# Editing an antibody against a RelE/ParE family toxin

A proline ends the target chain, separated from another proline by a single histidine, so that the tail offers a binder a row of rings. The target is a bacterial RelE/ParE family toxin from a type II toxin-antitoxin system, and the binder is an antibody Fv. Every structure and outcome described here comes from computation, and none from experiment.

Target sequence: MHELIFTPQADADLREIENNPSQRNILKAVRKCLGLLETNLRHPSLETHEFRSLKGLNGEKVYEAYVQQKTPGAYRVFWYYGPERGMITIVAITPHP

Starting design: VH: QVQLQQSGPRLVRPSQTLSLTCAISGDSVSSSSVAWSWIRQSPSRGLEWLGRTFYSGRWYNDYAVSVKSRITVNPDTSRNQFTLQLNSVTPEDTALYYCARDYVYDDISYFDYWGQGTLVTVSS VL: QSALTQPASVSGSPGQSITISCTGTSSDGVQQLIVSWYQQHPDKAPKVLLYDVSKRPSGVSSRFSGSKSGNTASLTISGLQAEDQADYHCSSLLLFKTWVFGGGTKLTVL

Predicted complex (target, then binder):
């Protein structure tokens, strides 16, 4: 169990998806991904791995999780542990080319 | 070999819409693992990224905050090109405009191909 | 403003080595770790010199090298030549959505 903290960018990302009627299926997949991050961070469907080009403000490793399985350019959720124990910070929720 | 060829008017009046086109050869505007960007350059601001479009199961856009309210970048798959529209221009939009391809591989990105540049002057 | 800071100008003599810095600042809860470098001669489009801090595309001279320490990336040009006189720009993709450029560095070869 983890408490999810959203950066301003991640919050804006989620709102953009929520406000786009054509992205209802993506929104469902994003909410499922966030739910798994909150309750079962090691779930295999997340395909979680480190994303090396970013760090959290205190040098935290940034991880990416897949929103949809094995689709080129699929949405990803980027996150790191912290700032406190039992928390994870969501950094971005975005499609990737 | 990818080539980007720009076209569009070079003089635009204040309050009008700046429109530029970037034609692509050697690649498809809908190719995976790339995005299609507009970047401008002025003596006072240096290089400034404006926005991009890319295809990933559907079309997406990303825009710089500074122009987000005024910019549209659109693909045209039938002509294999992408366009910039910047609404409500002022003289501060006078710049040399480039199109460029964002190459994306894993967690690495860079601009690997650039158009020739189009100097756009916004003046009465 | 720009999340990447470069010196406005640097100079060197033929045969010397020079270094151009690119210092990132934190933004939106993250630190930038990966930069790319571009060379721009007068009246020409920029051309990529380095990506992923230190990797050279095919056709770029090994005289151009890159490194990173903390939040500062460096471009080093060894064996400086007259043809290296140009503007140099660093860039990074912020939060997978927003490209930022440094202010640019004018290199003068004396």
């Amino acid at each position: 169990m983890h408490e999810l903290i959203f950066t301003p960018q991640a919050d804006a990302d989620l709102r953009e998806i929520e406000n786009n009627p054509s992205q209802r299926n993506i929104l469902k997949a994003v909410r499922k991904c966030l739910g798994l991050l909150e309750t079962n961070l090691r779930h295999p469907s997340l395909e979680t791995h480190e994303f090396r080009s970013l760090k959290g403000l205190n040098g935290e490793k940034v991880y990416e999780a897949y929103v949809q399985q094995k689709t080129p350019g699929a949405y990803r959720v980027f996150w790191y542990y912290g700032p406190e124990r039992g928390m994870i910070t969501i950094v971005a929720i975005t499609p990737h080319p | 070999q990818v080539q980007l060829q720009q076209s569009g008017p070079r003089l635009v009046r204040p309050s009008q819409t700046l429109s530029l086109t970037c034609a692509i050869s050697g690649d498809s505007v809908s190719s995976s693992s790339v995005a299609w960007s507009w970047i401008r350059q002025s003596p006072s601001r240096g290089l400034e990224w404006l926005g991009r479009t890319f295809y990933s199961g559907r079309w997406y856009n990303d825009y710089a905050v500074s122009v987000k309210s005024r910019i549209t970048v659109n693909p045209d798959t039938s002509r294999n090109q992408f366009t910039l529209q910047l609404n409500s221009v002022t003289p501060e939009d006078t710049a040399l405009y480039y199109c460029a391809r964002d190459y994306v591989y894993d967690d690495i990105s860079y601009f690997d191909y650039w158009g020739q540049g189009t100097l756009v002057t916004v003046s009465s | 403003q720009s999340a990447l800071t470069q010196p406005a100008s640097v100079s060197g003599s033929p045969g010397q080595s020079i270094t151009i810095s690119c210092t990132g600042t934190s933004s939106d809860g993250v630190q930038q770790l990966i930069v790319s470098w571009y060379q721009q001669h007068p009246d020409k489009a920029p051309k990529v010199l380095l990506y992923d801090v230190s990797k050279r595309p095919s056709g770029v001279s090994s005289r151009f090298s890159g490194s990173k320490s903390g939040n500062t990336a460096s471009l080093t040009i060894s064996g400086l030549q007259a043809e290296d006189q140009a503007d140099y720009h660093c860039s990074s993709l912020l939060l997978f959505k927003t490209w930022v450029f440094g202010g640019g560095t004018k290199l003068t070869v004396l």

Numbering is sequential along each chain. Binder residues are marked heavy or light, and all others belong to the target. Each variant is built on the best design so far, the incumbent, and compared with it.

## Heavy Val104Gln and light Lys97Tyr

If heavy Val104Gln and light Lys97Tyr are made, binding is likely to be poorer. In the incumbent, heavy Val104 rests against Pro97, and light Lys97 forms salt bridges with Asp13 and Glu16. The variant cannot be placed reliably. Tyrosine lacks the charge those bridges need, but either edit could be responsible.

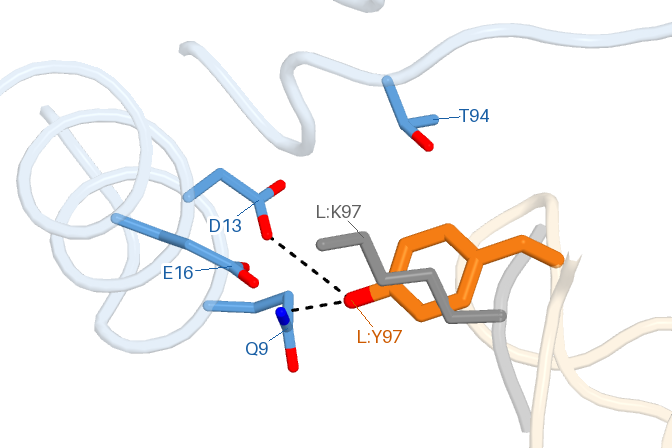
Light Lys97Tyr, with the old side chain gray, the new one orange, and target residues Gln9, Asp13, Glu16 and Thr94 blue. Here and below, any dashes link polar atoms that lie close in one sampled model; the text counts only contacts that most of the models share.

## Heavy Phe54Glu

If heavy Phe54Glu goes ahead, the incumbent is predicted to be much the better binder. This CDR-H2 phenylalanine lies against Pro95 and Pro97. The variant's pose is uncertain, but a carboxylate is presumably costly to bury against nonpolar proline rings.

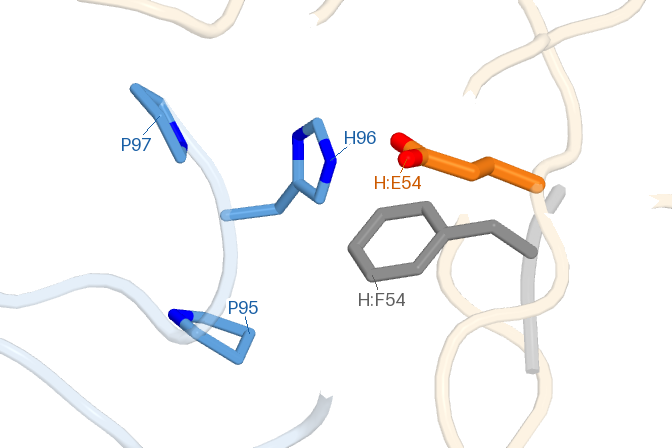
Heavy Phe54Glu beside Pro95, His96 and Pro97.

## Heavy Phe54Trp

If heavy Phe54Trp is applied, modelled binding stays about flat. Tryptophan keeps both proline contacts and also reaches His96. Either aromatic side chain seems to suit the tail, and phenylalanine is retained.

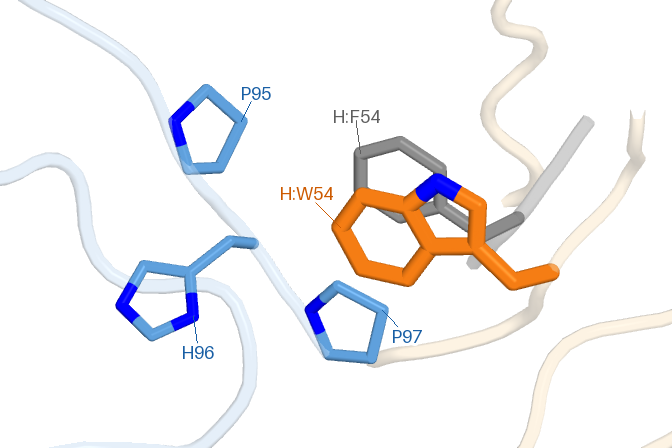
Heavy Phe54Trp with Pro95, His96 and Pro97.

## Heavy Tyr60Phe

With heavy Tyr60Phe, binding is likely to be comparable. Both rings meet Tyr75 and Pro95, suggesting that the hydroxyl adds little. Heavy Ser56 loses its hydrogen bond and packing with Gly73 at no evident net cost. The tyrosine stays.

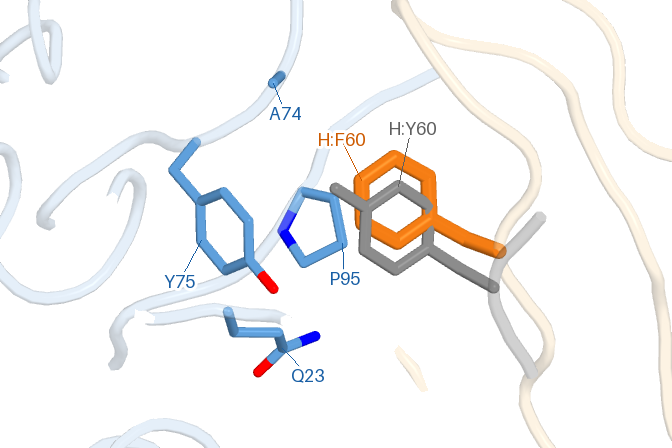
Heavy Tyr60Phe among Gln23, Ala74, Tyr75 and Pro95.

## Heavy Phe54Met and heavy Ser56Thr

If heavy Phe54Met and heavy Ser56Thr go ahead, the incumbent is expected to remain the better binder. Its heavy Phe54 covers the prolines, while heavy Ser56 hydrogen-bonds to the backbone of Pro72 and Gly73. Losing the flat ring or crowding that loop with a methyl group could hurt, but the variant has no dependable pose to support either reading.

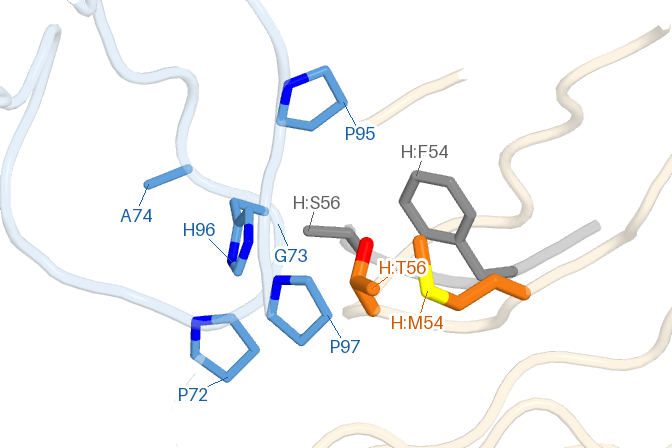
Heavy Ser56Thr and heavy Phe54Met near Pro72, Gly73, Pro95 and Pro97.

## Light Asp28Gln

Applying light Asp28Gln leaves predicted binding roughly level. The aspartate only grazes Thr7 and Gln9, whereas the longer glutamine leans on Gln9 and hydrogen-bonds to its backbone. These added contacts bring no clear benefit, and the edit is dropped.

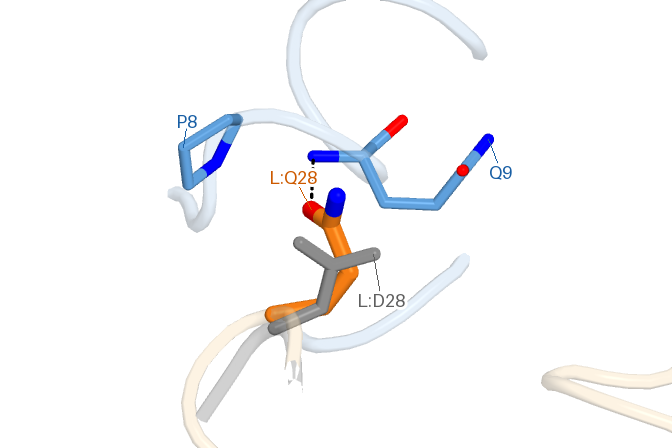
Light Asp28Gln next to Pro8 and Gln9.

## Heavy Val104Tyr and light Ile34Val

If heavy Val104Tyr and light Ile34Val are made, binding is likely to be better, and both are carried forward. The positions keep their respective partners, Pro97 and Ser53. Elsewhere, heavy Phe54 gains His96, heavy Arg58 meets Ile26, and heavy Asp106 no longer sits close to the like-charged Glu64. A broader ring against proline and reduced repulsion are plausible causes, although neither edit is tested alone.

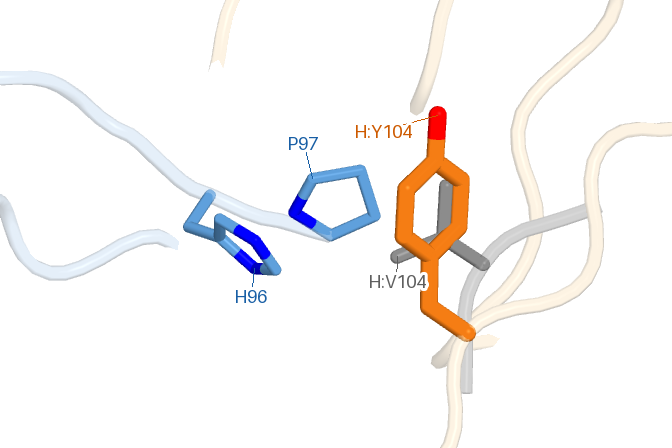
Heavy Val104Tyr beside His96 and Pro97.

## Heavy Phe54Met and light Leu95Asn

If heavy Phe54Met and light Leu95Asn go ahead, the incumbent is predicted to bind far better than the variant. Methionine keeps Pro97 but gives up Pro95 and His96, while asparagine loses the leucine's contact with Gln9 and merely brushes Leu54. The pose shifts, and heavy Asp107 loses its hydrogen bonds to the backbone of Arg52 and Ser53 and approaches Glu64. Reduced packing at two sites may unsettle the wider interface.

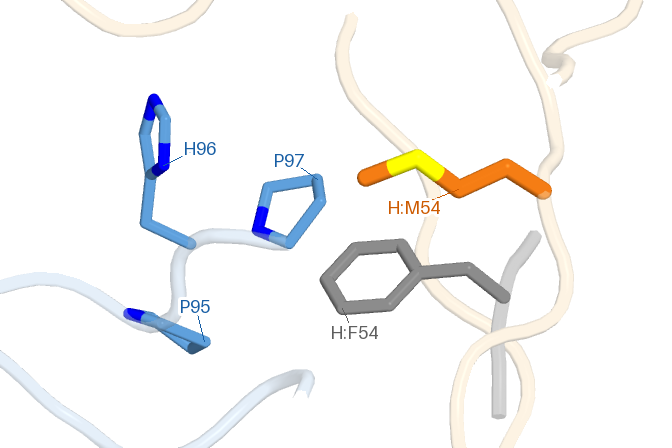
Heavy Phe54Met with Pro95, His96 and Pro97.

## Heavy Asp107Val and light Gln32Ile

If heavy Asp107Val and light Gln32Ile are applied, computed binding goes down sharply. In the incumbent, heavy Asp107 lies along Phe51, Arg52 and Ser53, hydrogen-bonding to the backbone of the latter two, and light Gln32 touches Leu54. Valine's side chain cannot make those bonds. That may explain the loss, but the variant's placement is uncertain and the edits are not separated.

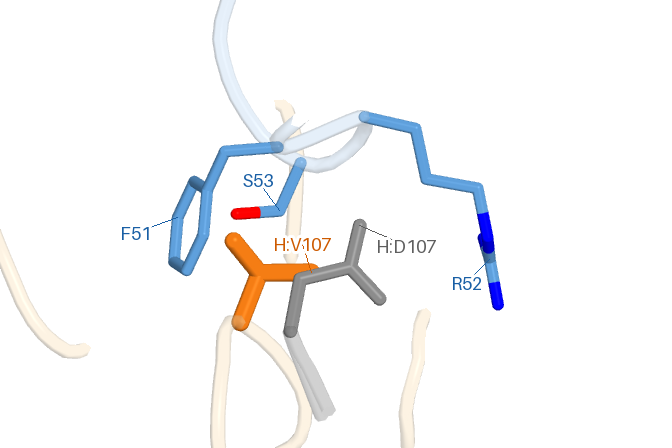
Heavy Asp107Val near Phe51, Arg52 and Ser53, with the variant laid onto the incumbent's pose.

## Light Gln31Tyr and light Phe96Asn

With light Gln31Tyr and light Phe96Asn, binding is likely to be much poorer. Light Gln31 hydrogen-bonds to the backbone of Lys55 and Leu57. Light Phe96 occupies a largely nonpolar patch formed by Phe51, Leu54, Phe78, Ala92, Thr94 and His96. No trustworthy pose emerges for the variant. Small, polar asparagine probably suits that patch badly, though the bulky tyrosine may also interfere.

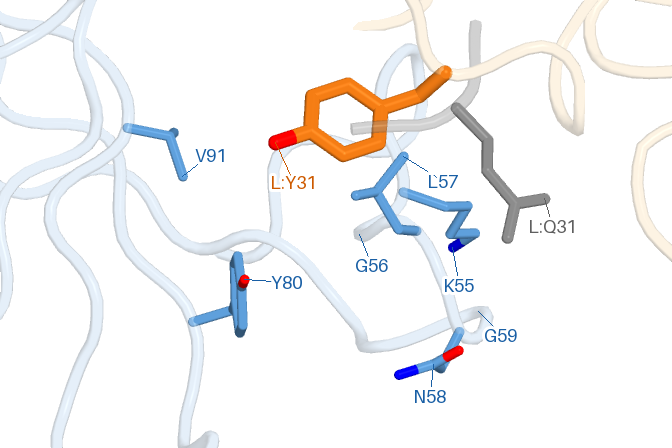
Light Gln31Tyr with the loop from Lys55 to Gly59, Tyr80 and Val91.

## Light Val30Met and light Phe96Ile

If light Val30Met and light Phe96Ile go ahead, the incumbent is predicted to be outperformed, and the variant takes its place. Where valine touches only Val91, methionine also reaches Leu54, Gly56 and Tyr80. Isoleucine keeps all the phenylalanine's partners except Ala92. The extended nonpolar packing may outweigh the costs at heavy Asp107, which loses contacts with Ser53 and nears Glu64. The gain belongs to the edits as a pair.

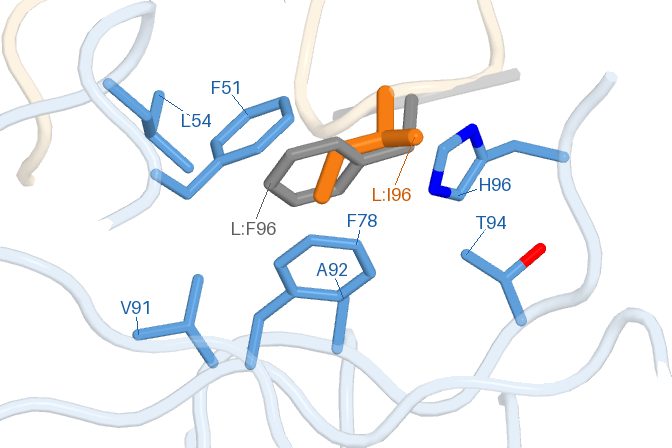
Light Phe96Ile among Phe51, Leu54, Phe78, Thr94 and His96.

## Light Leu95Gln

If light Leu95Gln is applied, modelled binding goes down. Both side chains contact Gln9, so the local contacts do not explain the result. Light Leu33, however, loses its packing and backbone hydrogen bond with Ser53, and light Gln31 loses its bond to Gly56. The edit may disturb CDR-L1 more than new packing elsewhere, on Phe51 and Ala92, can repay.

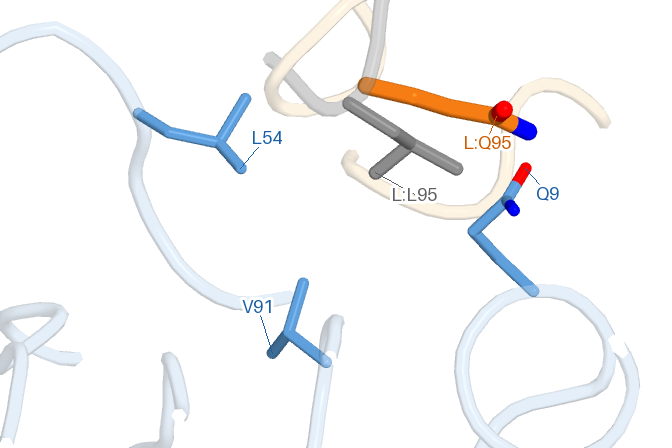
Light Leu95Gln near Gln9, Leu54 and Val91.

## Heavy Val34Trp and light Lys97Thr

If heavy Val34Trp and light Lys97Thr are made, binding is likely to be far poorer. Heavy Val34 only skims Pro97, while light Lys97 forms a salt bridge with Asp13. The variant cannot be positioned with confidence. Removing the lysine again accompanies a decline, which suggests that its charge matters, but tryptophan may also be too large for its site.

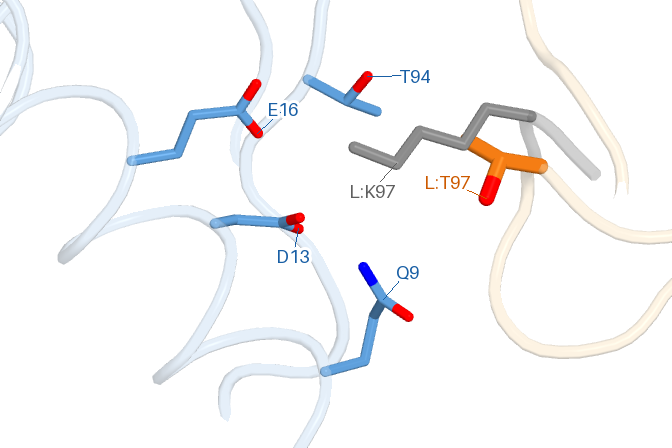
Light Lys97Thr with Gln9, Asp13, Glu16 and Thr94.

## Heavy Ile108Ser

If heavy Ile108Ser goes ahead, the variant is expected to bind better than the incumbent, and the edit is kept. Both isoleucine and serine make only marginal contact with Ser53, so the contacts leave the gain unexplained. An effect on the conformation or solvation of CDR-H3 is possible.

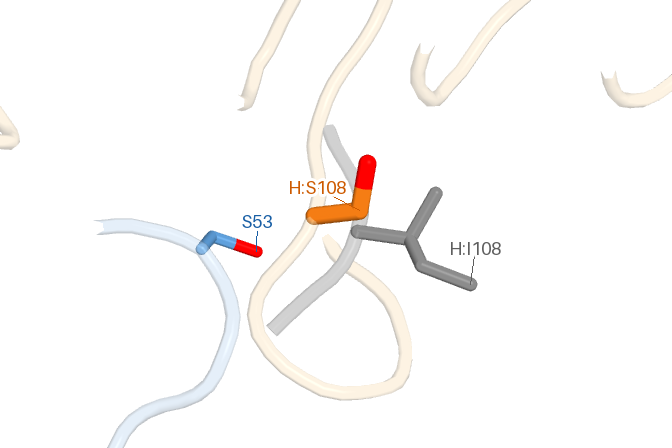
Heavy Ile108Ser beside Ser53.

## Light Ile96Pro

If light Ile96Pro is applied, predicted binding falls steeply. Proline keeps Phe78 but trades Phe51, Thr94 and His96 for Leu54 and Ala92. Although new hydrogen bonds form elsewhere, light Met30 loses Gly56 and Tyr80. Proline's short reach and constrained backbone probably change how CDR-L3 sits, so nonpolar character alone seems insufficient here.

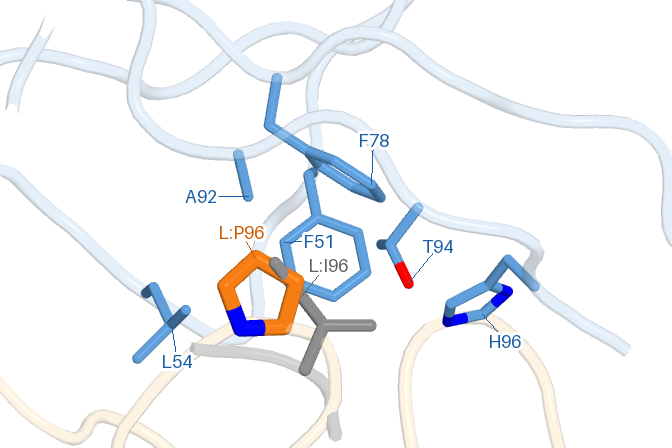
Light Ile96Pro among Phe51, Leu54, Phe78, Ala92, Thr94 and His96.

## The resulting design

The best design carries heavy Val104Tyr and Ile108Ser together with light Val30Met, Ile34Val and Phe96Ile. It is predicted to bind far better than the starting design, and its interface is modelled with confidence.

Final design: VH: QVQLQQSGPRLVRPSQTLSLTCAISGDSVSSSSVAWSWIRQSPSRGLEWLGRTFYSGRWYNDYAVSVKSRITVNPDTSRNQFTLQLNSVTPEDTALYYCARDYYYDDSSYFDYWGQGTLVTVSS VL: QSALTQPASVSGSPGQSITISCTGTSSDGMQQLVVSWYQQHPDKAPKVLLYDVSKRPSGVSSRFSGSKSGNTASLTISGLQAEDQADYHCSSLLLIKTWVFGGGTKLTVL

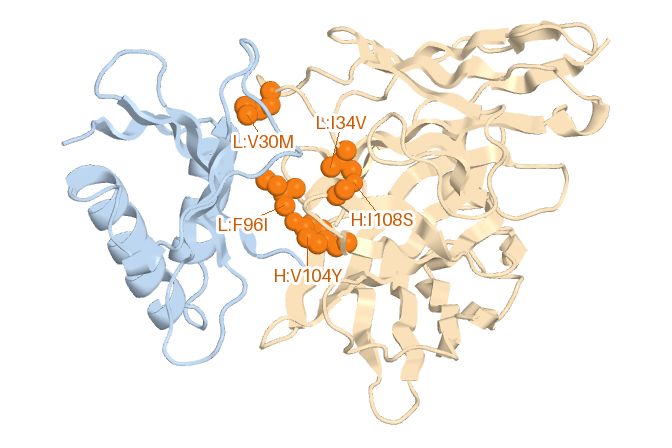
The final complex, with the target pale blue, the binder pale orange and side chains that differ from the start as orange spheres.

## What the target asks of a binder

The predictions favor aromatic rings around the target's tail: phenylalanine or tryptophan at heavy 54, tyrosine or phenylalanine at heavy 60 and, on the evidence of a paired edit, tyrosine at heavy 104. From the light chain they favor nonpolar side chains, with isoleucine or phenylalanine at light 96 against Phe51 and Phe78, and leucine at light 95. Methionine at light 30, also introduced in a pair, extends this packing to Leu54 and Tyr80.

The favored polar contacts are those of heavy Asp107, light Gln31 and the main chain of light Leu33 with the target backbone from Arg52 to Leu57, along with the salt bridge from light Lys97 to Asp13. At the edge of the interface, heavy 108 fares better as serine than as isoleucine.

Single edits argue against glutamate at heavy 54, glutamine at light 95 and proline at light 96. With less certainty, paired edits disfavor methionine at heavy 54, asparagine at light 95 or 96, and the loss of heavy Asp107 or light Lys97.